The target is a ricin B lectin domain-containing protein from the fungus Rhizoctonia solani, and the binder is a 64-residue minibinder with two helices.

Target sequence: MPSLQNGIYRIKSRASQSQSGNQLFVGVDNSQRRGQRSGHIKEGTPIVLVRKEKITKVEVKNAGGDNYRMMFISQEASGMNLGCEKDNLQKNNKVFVTKQDVEWAIDQGSQQNCYHVQVRESGMYLTVPQNAKENTQLKLEQLKGEEGQEWEFELIERED

Starting binder sequence: DTPLSDPELDKFIAILRRYLRKARRKRARAGGARRKRLTRLVRMLENSLRYYERIRRRRRAAAQ

In silico complex, binder last:
Amino acid sequence: MPSLQNGIYRIKSRASQSQSGNQLFVGVDNSQRRGQRSGHIKEGTPIVLVRKEKITKVEVKNAGGDNYRMMFISQEASGMNLGCEKDNLQKNNKVFVTKQDVEWAIDQGSQQNCYHVQVRESGMYLTVPQNAKENTQLKLEQLKGEEGQEWEFELIERED
Amino acid sequence: DTPLSDPELDKFIAILRRYLRKARRKRARAGGARRKRLTRLVRMLENSLRYYERIRRRRRAAAQ
């Protein structure tokens, strides 16, 4: 069974690339921050695909078995979680910044070193929308076996 | 400011401090490319910590 060490990660999409061919990563939407003071990320801020230079780092911490909590840790993010409206996924399948406690099941993906990321016990997986580009908001969908649901977790620093 | 409550902010600051201590120790023992990567990580953690500690100080001052 895949096992992630507790620590700080970059989360890379296997499917998406910018038009220049660069890899895209999980980040926090900063499009509304022009002219604002830094560090004012609020709940509801979209989780989007970003270039390497704009990555928002994520603490991944085991919550039991293959389940994890994912909290943003960076100068811009405020110690809030990568999350969703977990009790209303049928009507709101978007992924956004939240203080709500969301647990994610992170399991072996289709390829070595890749993972599927599911809201615990929901059947709804972190997904790159079709035709996604930089700043496209991530969503949750049923598992489809496509690369848009394949994620690499690049370890930056272990907790221990 | 931040959406974090005072207890949440204190907890987050403690997490940042723990990672910073560990990163600094690892950097002191590292060379070459690993040292450069750890230096960037240390800088990020220091910047984040400075930002959130400033918010906490402002909140304490406002409460007096």
């Amino acid at each position: 069974m895949p096992s992630l060490q507790n620590g700080i990660y970059r989360i890379k999409s296997r499917a998406s690339q910018s038009q220049s061919g660069n890899q895209l990563f999980v980040g926090v939407d900063n499009s509304q921050r022009r002219g604002q003071r830094s560090g004012h990320i609020k709940e509801g801020t979209p989780i989007v695909l970003v270039r390497k230079e704009k990555i928002t780092k994520v603490e991944v911490k085991n919550a039991g078995g293959d389940n994890y909590r994912m909290m943003f840790i960076s100068q811009e993010a405020s110690g809030m979680n990568l999350g969703c409206e977990k009790d209303n996924l049928q009507k709101n399948n978007k992924v956004f910044v939240t203080k709500q406690d969301v647990e994610w099941a992170i399991d072996q993906g289709s390829q070595q070193n890749c993972y599927h990321v599911q809201v615990r016990e929901s059947g709804m997986y972190l997904t790159v929308p079709q035709n996604a580009k930089e700043n496209t908001q991530l969503k949750l969908e049923q598992l489809k076996g496509e690369e848009g649901q394949e994620w690499e977790f690049e370890l930056i620093e272990r907790e221990d | 400011d931040t959406p974090l409550s005072d207890p949440e902010l204190d907890k987050f600051i403690a997490i940042l401090r723990r990672y910073l201590r560990k990163a600094r120790r690892k950097r002191a023992r590292a060379g070459g490319a690993r040292r450069k990567r750890l230096t960037r990580l240390v800088r990020m953690l220091e910047n984040s910590l400075r930002y959130y500690e400033r918010i906490r100080r402002r909140r304490r001052a406002a409460a007096q």

The site on the target includes a hydrophobic patch at M71 and I73, the adjoining stretch from S74 to M80, and an acidic tail carrying E157, E159 and D160. Target loops bearing H40 and K99 meet the binder's N-terminal end. All structures here are modeled, and the effects on binding are estimates that no experiment has tested.

## Trial 1: P3D

Binder P3, in the N-terminal loop, rests against target M80 and makes a backbone hydrogen bond to target K99. What does an aspartate do here?

Prediction: The effect is about neutral, so proline stays. D3 keeps the bond to K99 and leaves M80, instead touching target K42 and hydrogen bonding to the backbone of target E43. The new contacts may roughly repay the lost one.

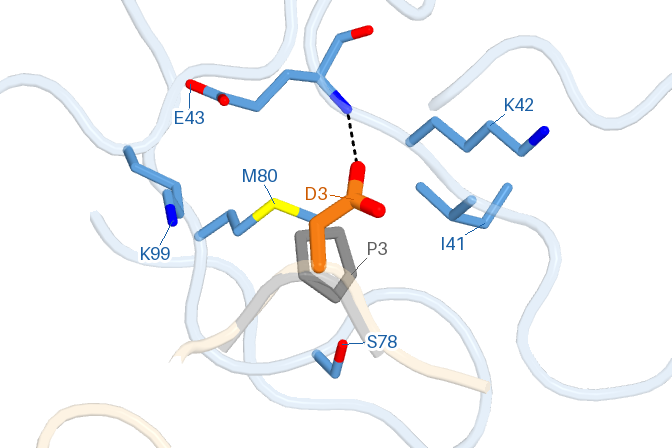
The P3D swap, with the old side chain in gray, the new one in orange, and target residues including K42, E43, M80 and K99 in blue. Dashes in these pictures mark polar contacts in a single prediction; the text goes by what most predictions agree on, which may be fewer bonds.

## Trial 2: L4F

In the same loop, binder L4 lies against target G79. How does the design respond to phenylalanine?

Prediction: The predicted effect is strongly negative. The variant has no reliably modeled position on the target, so its contacts cannot be read. One possibility is that a rigid ring fits this spot less well than leucine.

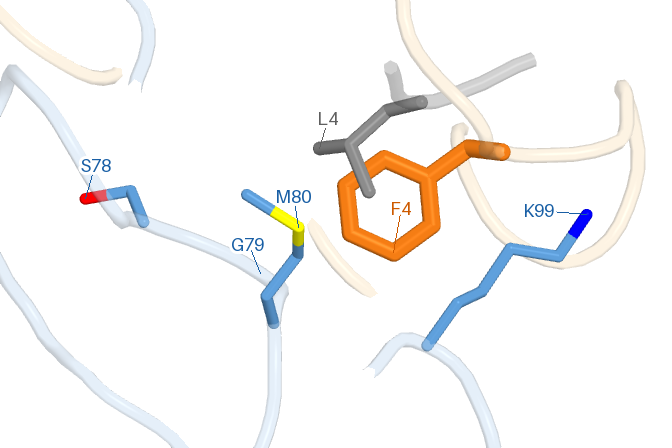
The L4F swap beside target S78, G79, M80 and K99.

## Trial 3: P3N

Binder P3 still touches target M80 and bonds through its backbone to target K99. What follows if it becomes asparagine?

Prediction: This swap has a negative predicted effect. N3 retains only the backbone bond to K99. Like aspartate it gives up M80, but it gains nothing in return, which probably explains the difference.

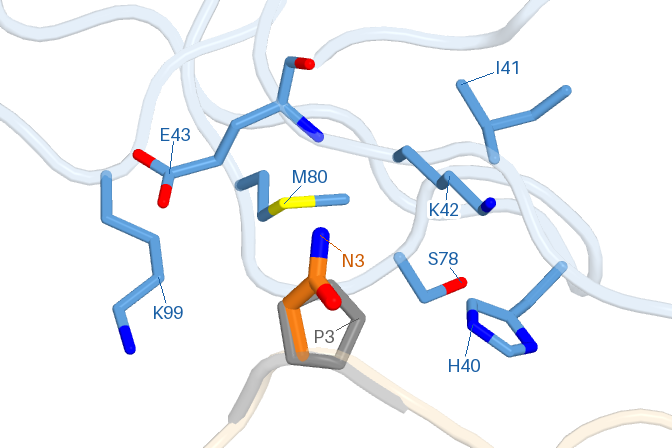
The P3N swap near target K42, E43, M80 and K99.

## Trial 4: S48R

On the second helix, binder S48 touches target Q75 and hydrogen bonds to its backbone. What happens with arginine in its place?

Prediction: The effect comes out negative. R48 still touches Q75, but the hydrogen bond is gone, and binder K22 stops packing against target E159. The long, charged side chain seems to offer nothing that replaces these contacts.

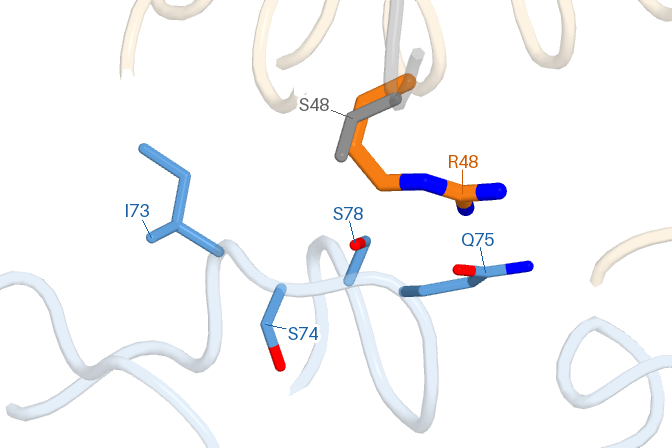
The S48R swap with target I73, S74, Q75 and S78.

## Trial 5: S48I

What if binder S48, with its contact and hydrogen bond to target Q75, becomes isoleucine instead?

Prediction: The predicted effect is positive, and S48I joins the best design so far. I48 loses the hydrogen bond but packs against target I73, S74 and Q75. Binder Y51 and Y52 also settle against Q75, and binder T2 against target H40. A branched hydrocarbon probably covers the edge of the hydrophobic patch better than serine or arginine.

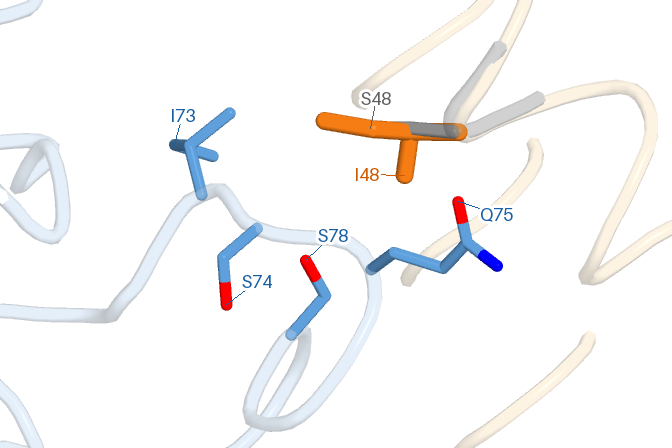
The S48I swap with target I73, S74, Q75 and S78.

## Trial 6: E8Y

Binder E8, on the first helix, lies against target K99 and forms a salt bridge with it. How does tyrosine fare?

Prediction: A large negative effect is predicted, and the modeling yields no dependable complex. Tyrosine is bulkier and has no negative charge to pair with the lysine, so the swap may remove an anchor for this end of the binder.

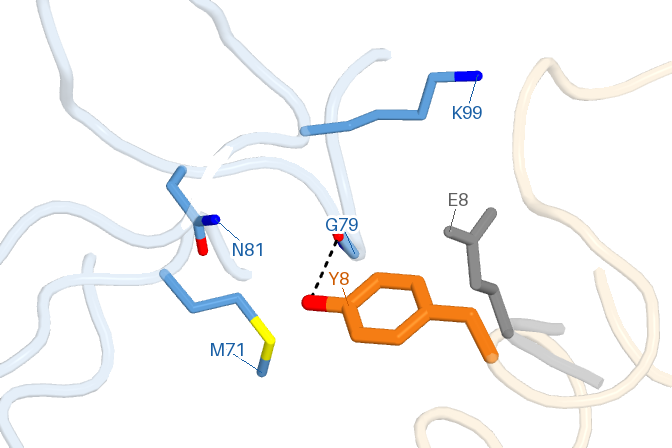
The E8Y swap near target M71, G79, N81 and K99.

## Trial 7: I48T

Binder I48 now covers target I73, S74 and Q75. What is the result of swapping it for threonine?

Prediction: The result is negative, and isoleucine stays. T48 only grazes those residues and target S78. Threonine shares isoleucine's branching but is shorter and more polar, suggesting that nonpolar reach is what counts here.

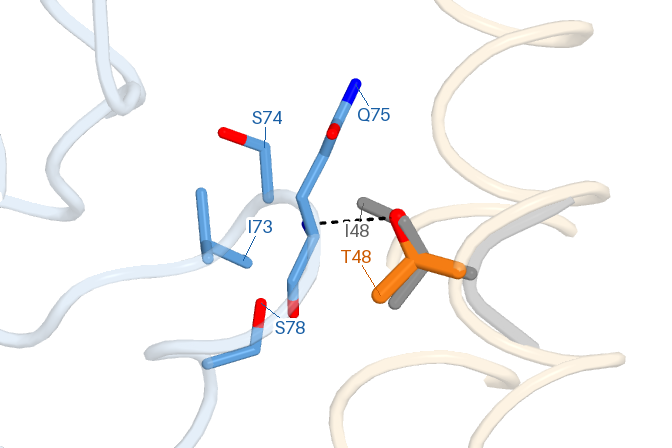
The I48T swap beside target I73, S74, Q75 and S78.

## Trial 8: L45V

Binder L45, on the second helix, makes only a glancing contact with target I73. What does valine do in this position?

Prediction: Its predicted effect is negative. V45 has no consistent contact with the target, and binder Y52 no longer packs against target Q75. Valine is shorter and less suited to helices than leucine, so it may weaken the support for nearby interface residues.

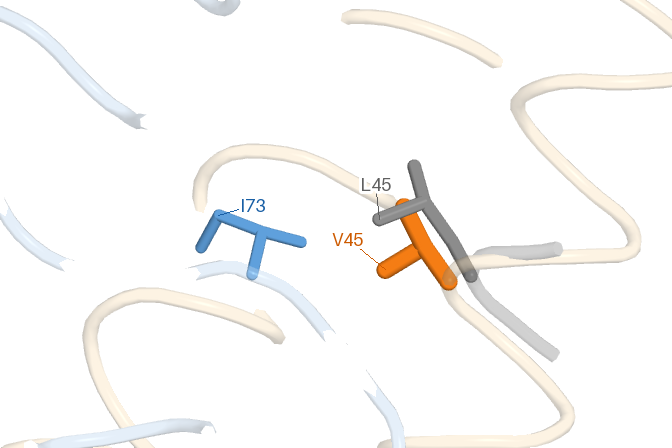
The L45V swap with target I73.

## Trial 9: K26R

On the first helix, binder K26 forms a salt bridge with target E157 and a hydrogen bond to the backbone of target R158. How does arginine compare?

Prediction: Arginine has a positive predicted effect, and K26R is carried forward. R26 keeps both interactions, packs against E157 and adds a hydrogen bond to the backbone of target D160. Its broad guanidinium group can donate several hydrogen bonds at once, which may outweigh sitting near the positive charge of R158.

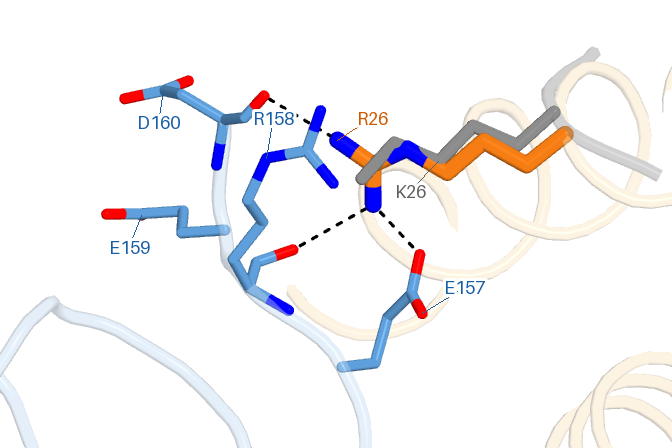
The K26R swap with target E157, R158, E159 and D160.

## Trial 10: F12D

Binder F12, on the first helix, sits against target M71, I73, S78 and G79. What happens when it becomes aspartate?

Prediction: The effect is strongly negative, with no trustworthy bound arrangement. The likely cause is that a ring covering the hydrophobic patch gives way to a small, charged group that is costly to bury.

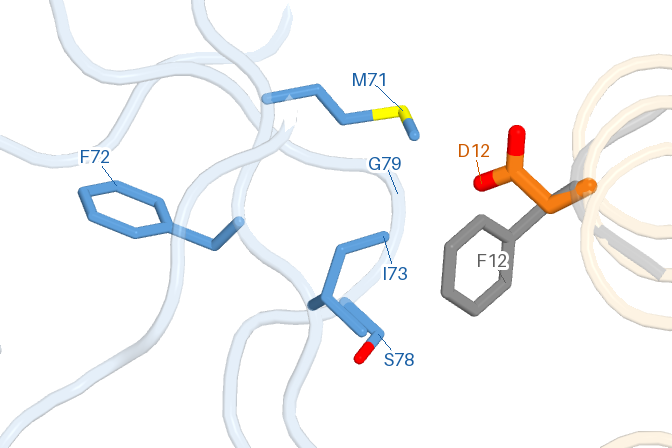
The F12D variant laid onto the earlier design's pose, with target M71, I73, S78 and G79.

## Trial 11: L41H

From the second helix, binder L41 touches target E157. What does histidine bring?

Prediction: Essentially no change is predicted, and leucine remains. H41 packs against target I156 and E157 and hydrogen bonds to the latter. Binder Y19 and A23 gain contacts with E157, and binder K22 with target D160, while binder R26 loses its packing on E157. The cost of taking polar groups out of water may offset the added contacts.

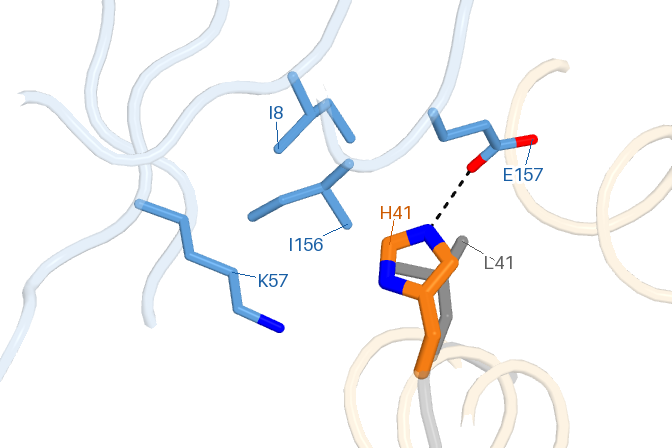
The L41H swap near target I8, K57, I156 and E157.

## Trial 12: Y19W

Binder Y19, on the first helix, contacts target I8, E59 and E159, with a hydrogen bond to E59. How does tryptophan fare there?

Prediction: The effect is positive, making this the best design so far. W19 keeps a hydrogen bond to E59 and spreads across target G7, I8, E157, R158 and E159. Binder K22 shifts its salt bridge from target D160 to E159, binder R26 bonds to the E159 backbone, and binder E8 packs against target K99. Packing is lost between binder L16 and target I73, and between R26 and E157. The larger ring plausibly helps by covering more surface while still donating a hydrogen bond.

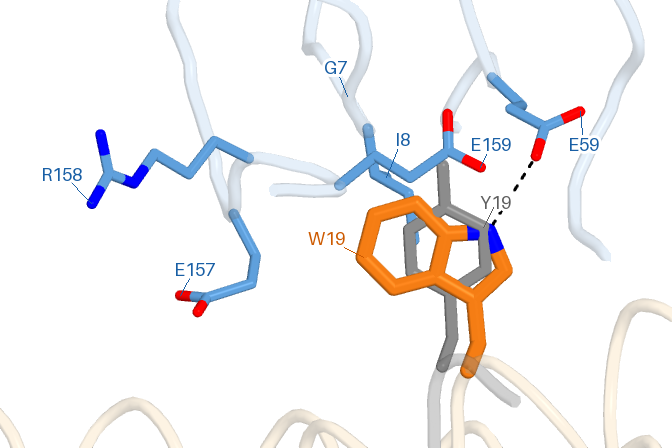
The Y19W swap among target G7, I8, E59, E157, R158 and E159.

## Trial 13: P3D

With S48I, K26R and Y19W in place, binder P3 still meets target M80 and bonds through its backbone to target K99. What does aspartate do in this setting?

Prediction: Once again the effect is about neutral, and the swap is not kept. D3 holds the K99 bond and trades M80 for contact with target K42 and a hydrogen bond to the backbone of target E43. It also lies near E43's negative charge, and the gains and costs appear to balance.

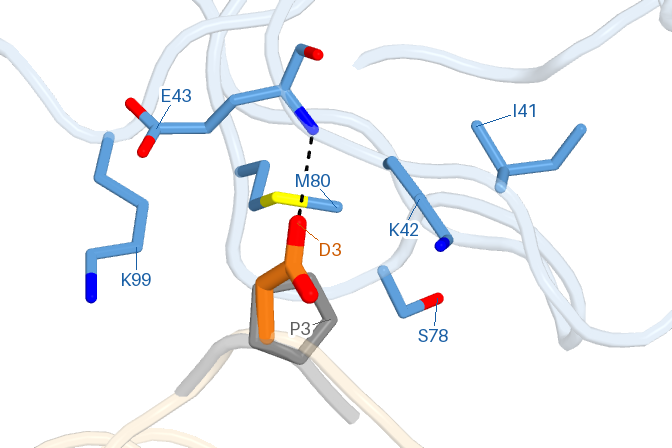
The P3D swap with target K42, E43, M80 and K99.

## Trial 14: M44F

Binder M44, on the second helix, leans on target K57. What follows from a swap to phenylalanine?

Prediction: The design fares about the same, so methionine stays. F44 touches K57 and also reaches target I73. The contacts do not explain why this extra packing brings no clear benefit.

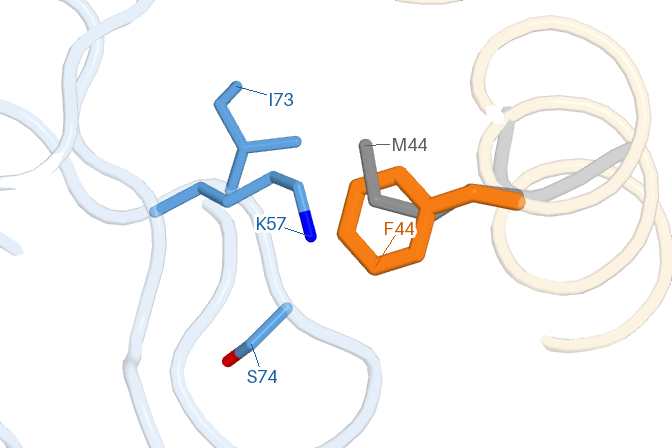
The M44F swap beside target K57, I73 and S74.

## Trial 15: K22L

Binder K22, on the first helix, forms a salt bridge with target E159 and hydrogen bonds to its backbone. What if leucine takes its place?

Prediction: The predicted effect is close to neutral, and lysine is retained. L22 packs against E159, while binder R18 picks up a salt bridge to it. This neighbor one helical turn away may compensate for the missing charge.

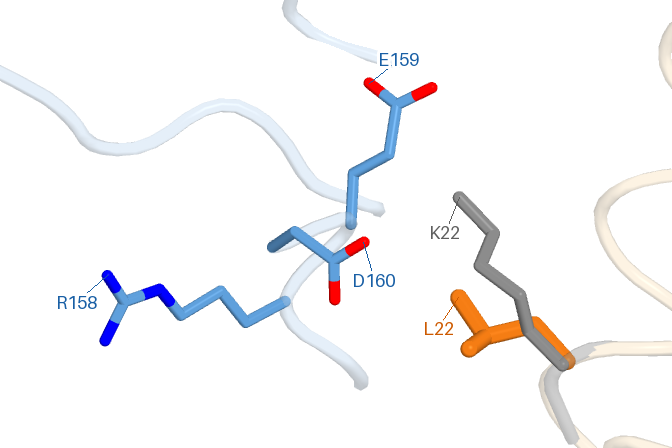
The K22L swap with target R158, E159 and D160.

## Trial 16: L4F

In the best design so far, binder L4 rests against target K99. How does phenylalanine fare in this version of the loop?

Prediction: The effect is negative. F4 touches target S78, G79, M80 and K99, but binder E8 loses its packing on K99 and binder I15 loses target M71. Accommodating the ring may disturb the seating of the first helix, so more local contact need not mean a better interface.

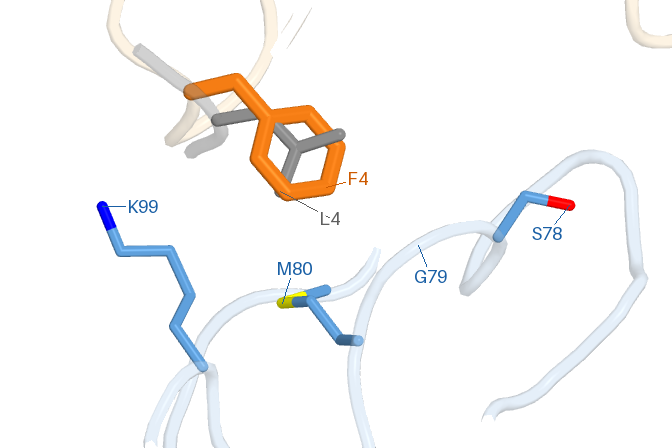
The L4F swap near target S78, G79, M80 and K99.

## Trial 17: L4E

What happens if binder L4, still lying against target K99, becomes glutamate?

Prediction: The predicted effect is large and negative. E4 makes no lasting contact with the target despite the nearby lysine. Binder P3 loses both target M80 and its bond to K99, and binder E8 stops packing on K99. The charged side chain probably favors water and draws the loop away.

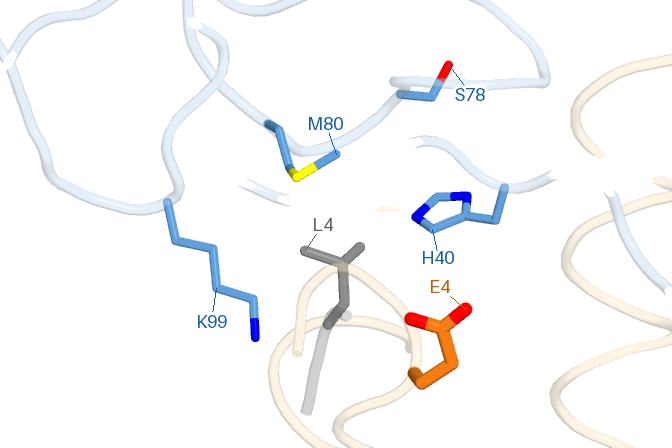
The L4E swap with target H40, S78, M80 and K99.

## The design and its interface

The best design overall carries S48I, K26R and Y19W. Together they have a strongly positive predicted effect relative to the start, and the interface is modeled with confidence.

Final binder sequence: DTPLSDPELDKFIAILRRWLRKARRRRARAGGARRKRLTRLVRMLENILRYYERIRRRRRAAAQ

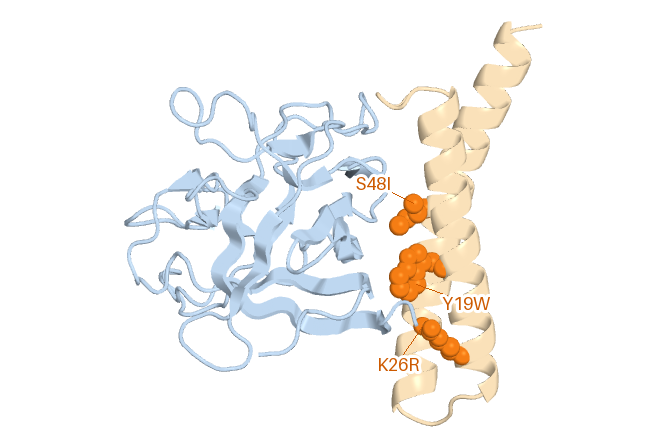
The whole final complex, with the target in pale blue, the binder in pale orange, and side chains that differ from the start as orange spheres.

The predictions favor a binder that covers the target's hydrophobic patch and its rim with nonpolar side chains: phenylalanine at binder position 12, isoleucine at 48, and leucine in apparent support at 45. Toward the target's acidic tail, they favor large hydrogen bond donors, namely tryptophan at binder position 19 and arginine at 26. Beside target K99, they favor leucine at binder position 4 and a salt-bridging glutamate at 8.

The binder tolerates P3D, K22L, L41H and M44F without clear predicted gain. The changes the predictions disfavor are an acid at 4 or 12, an aromatic ring at 4 or 8, asparagine at 3, valine at 45, and a polar or charged side chain at 48.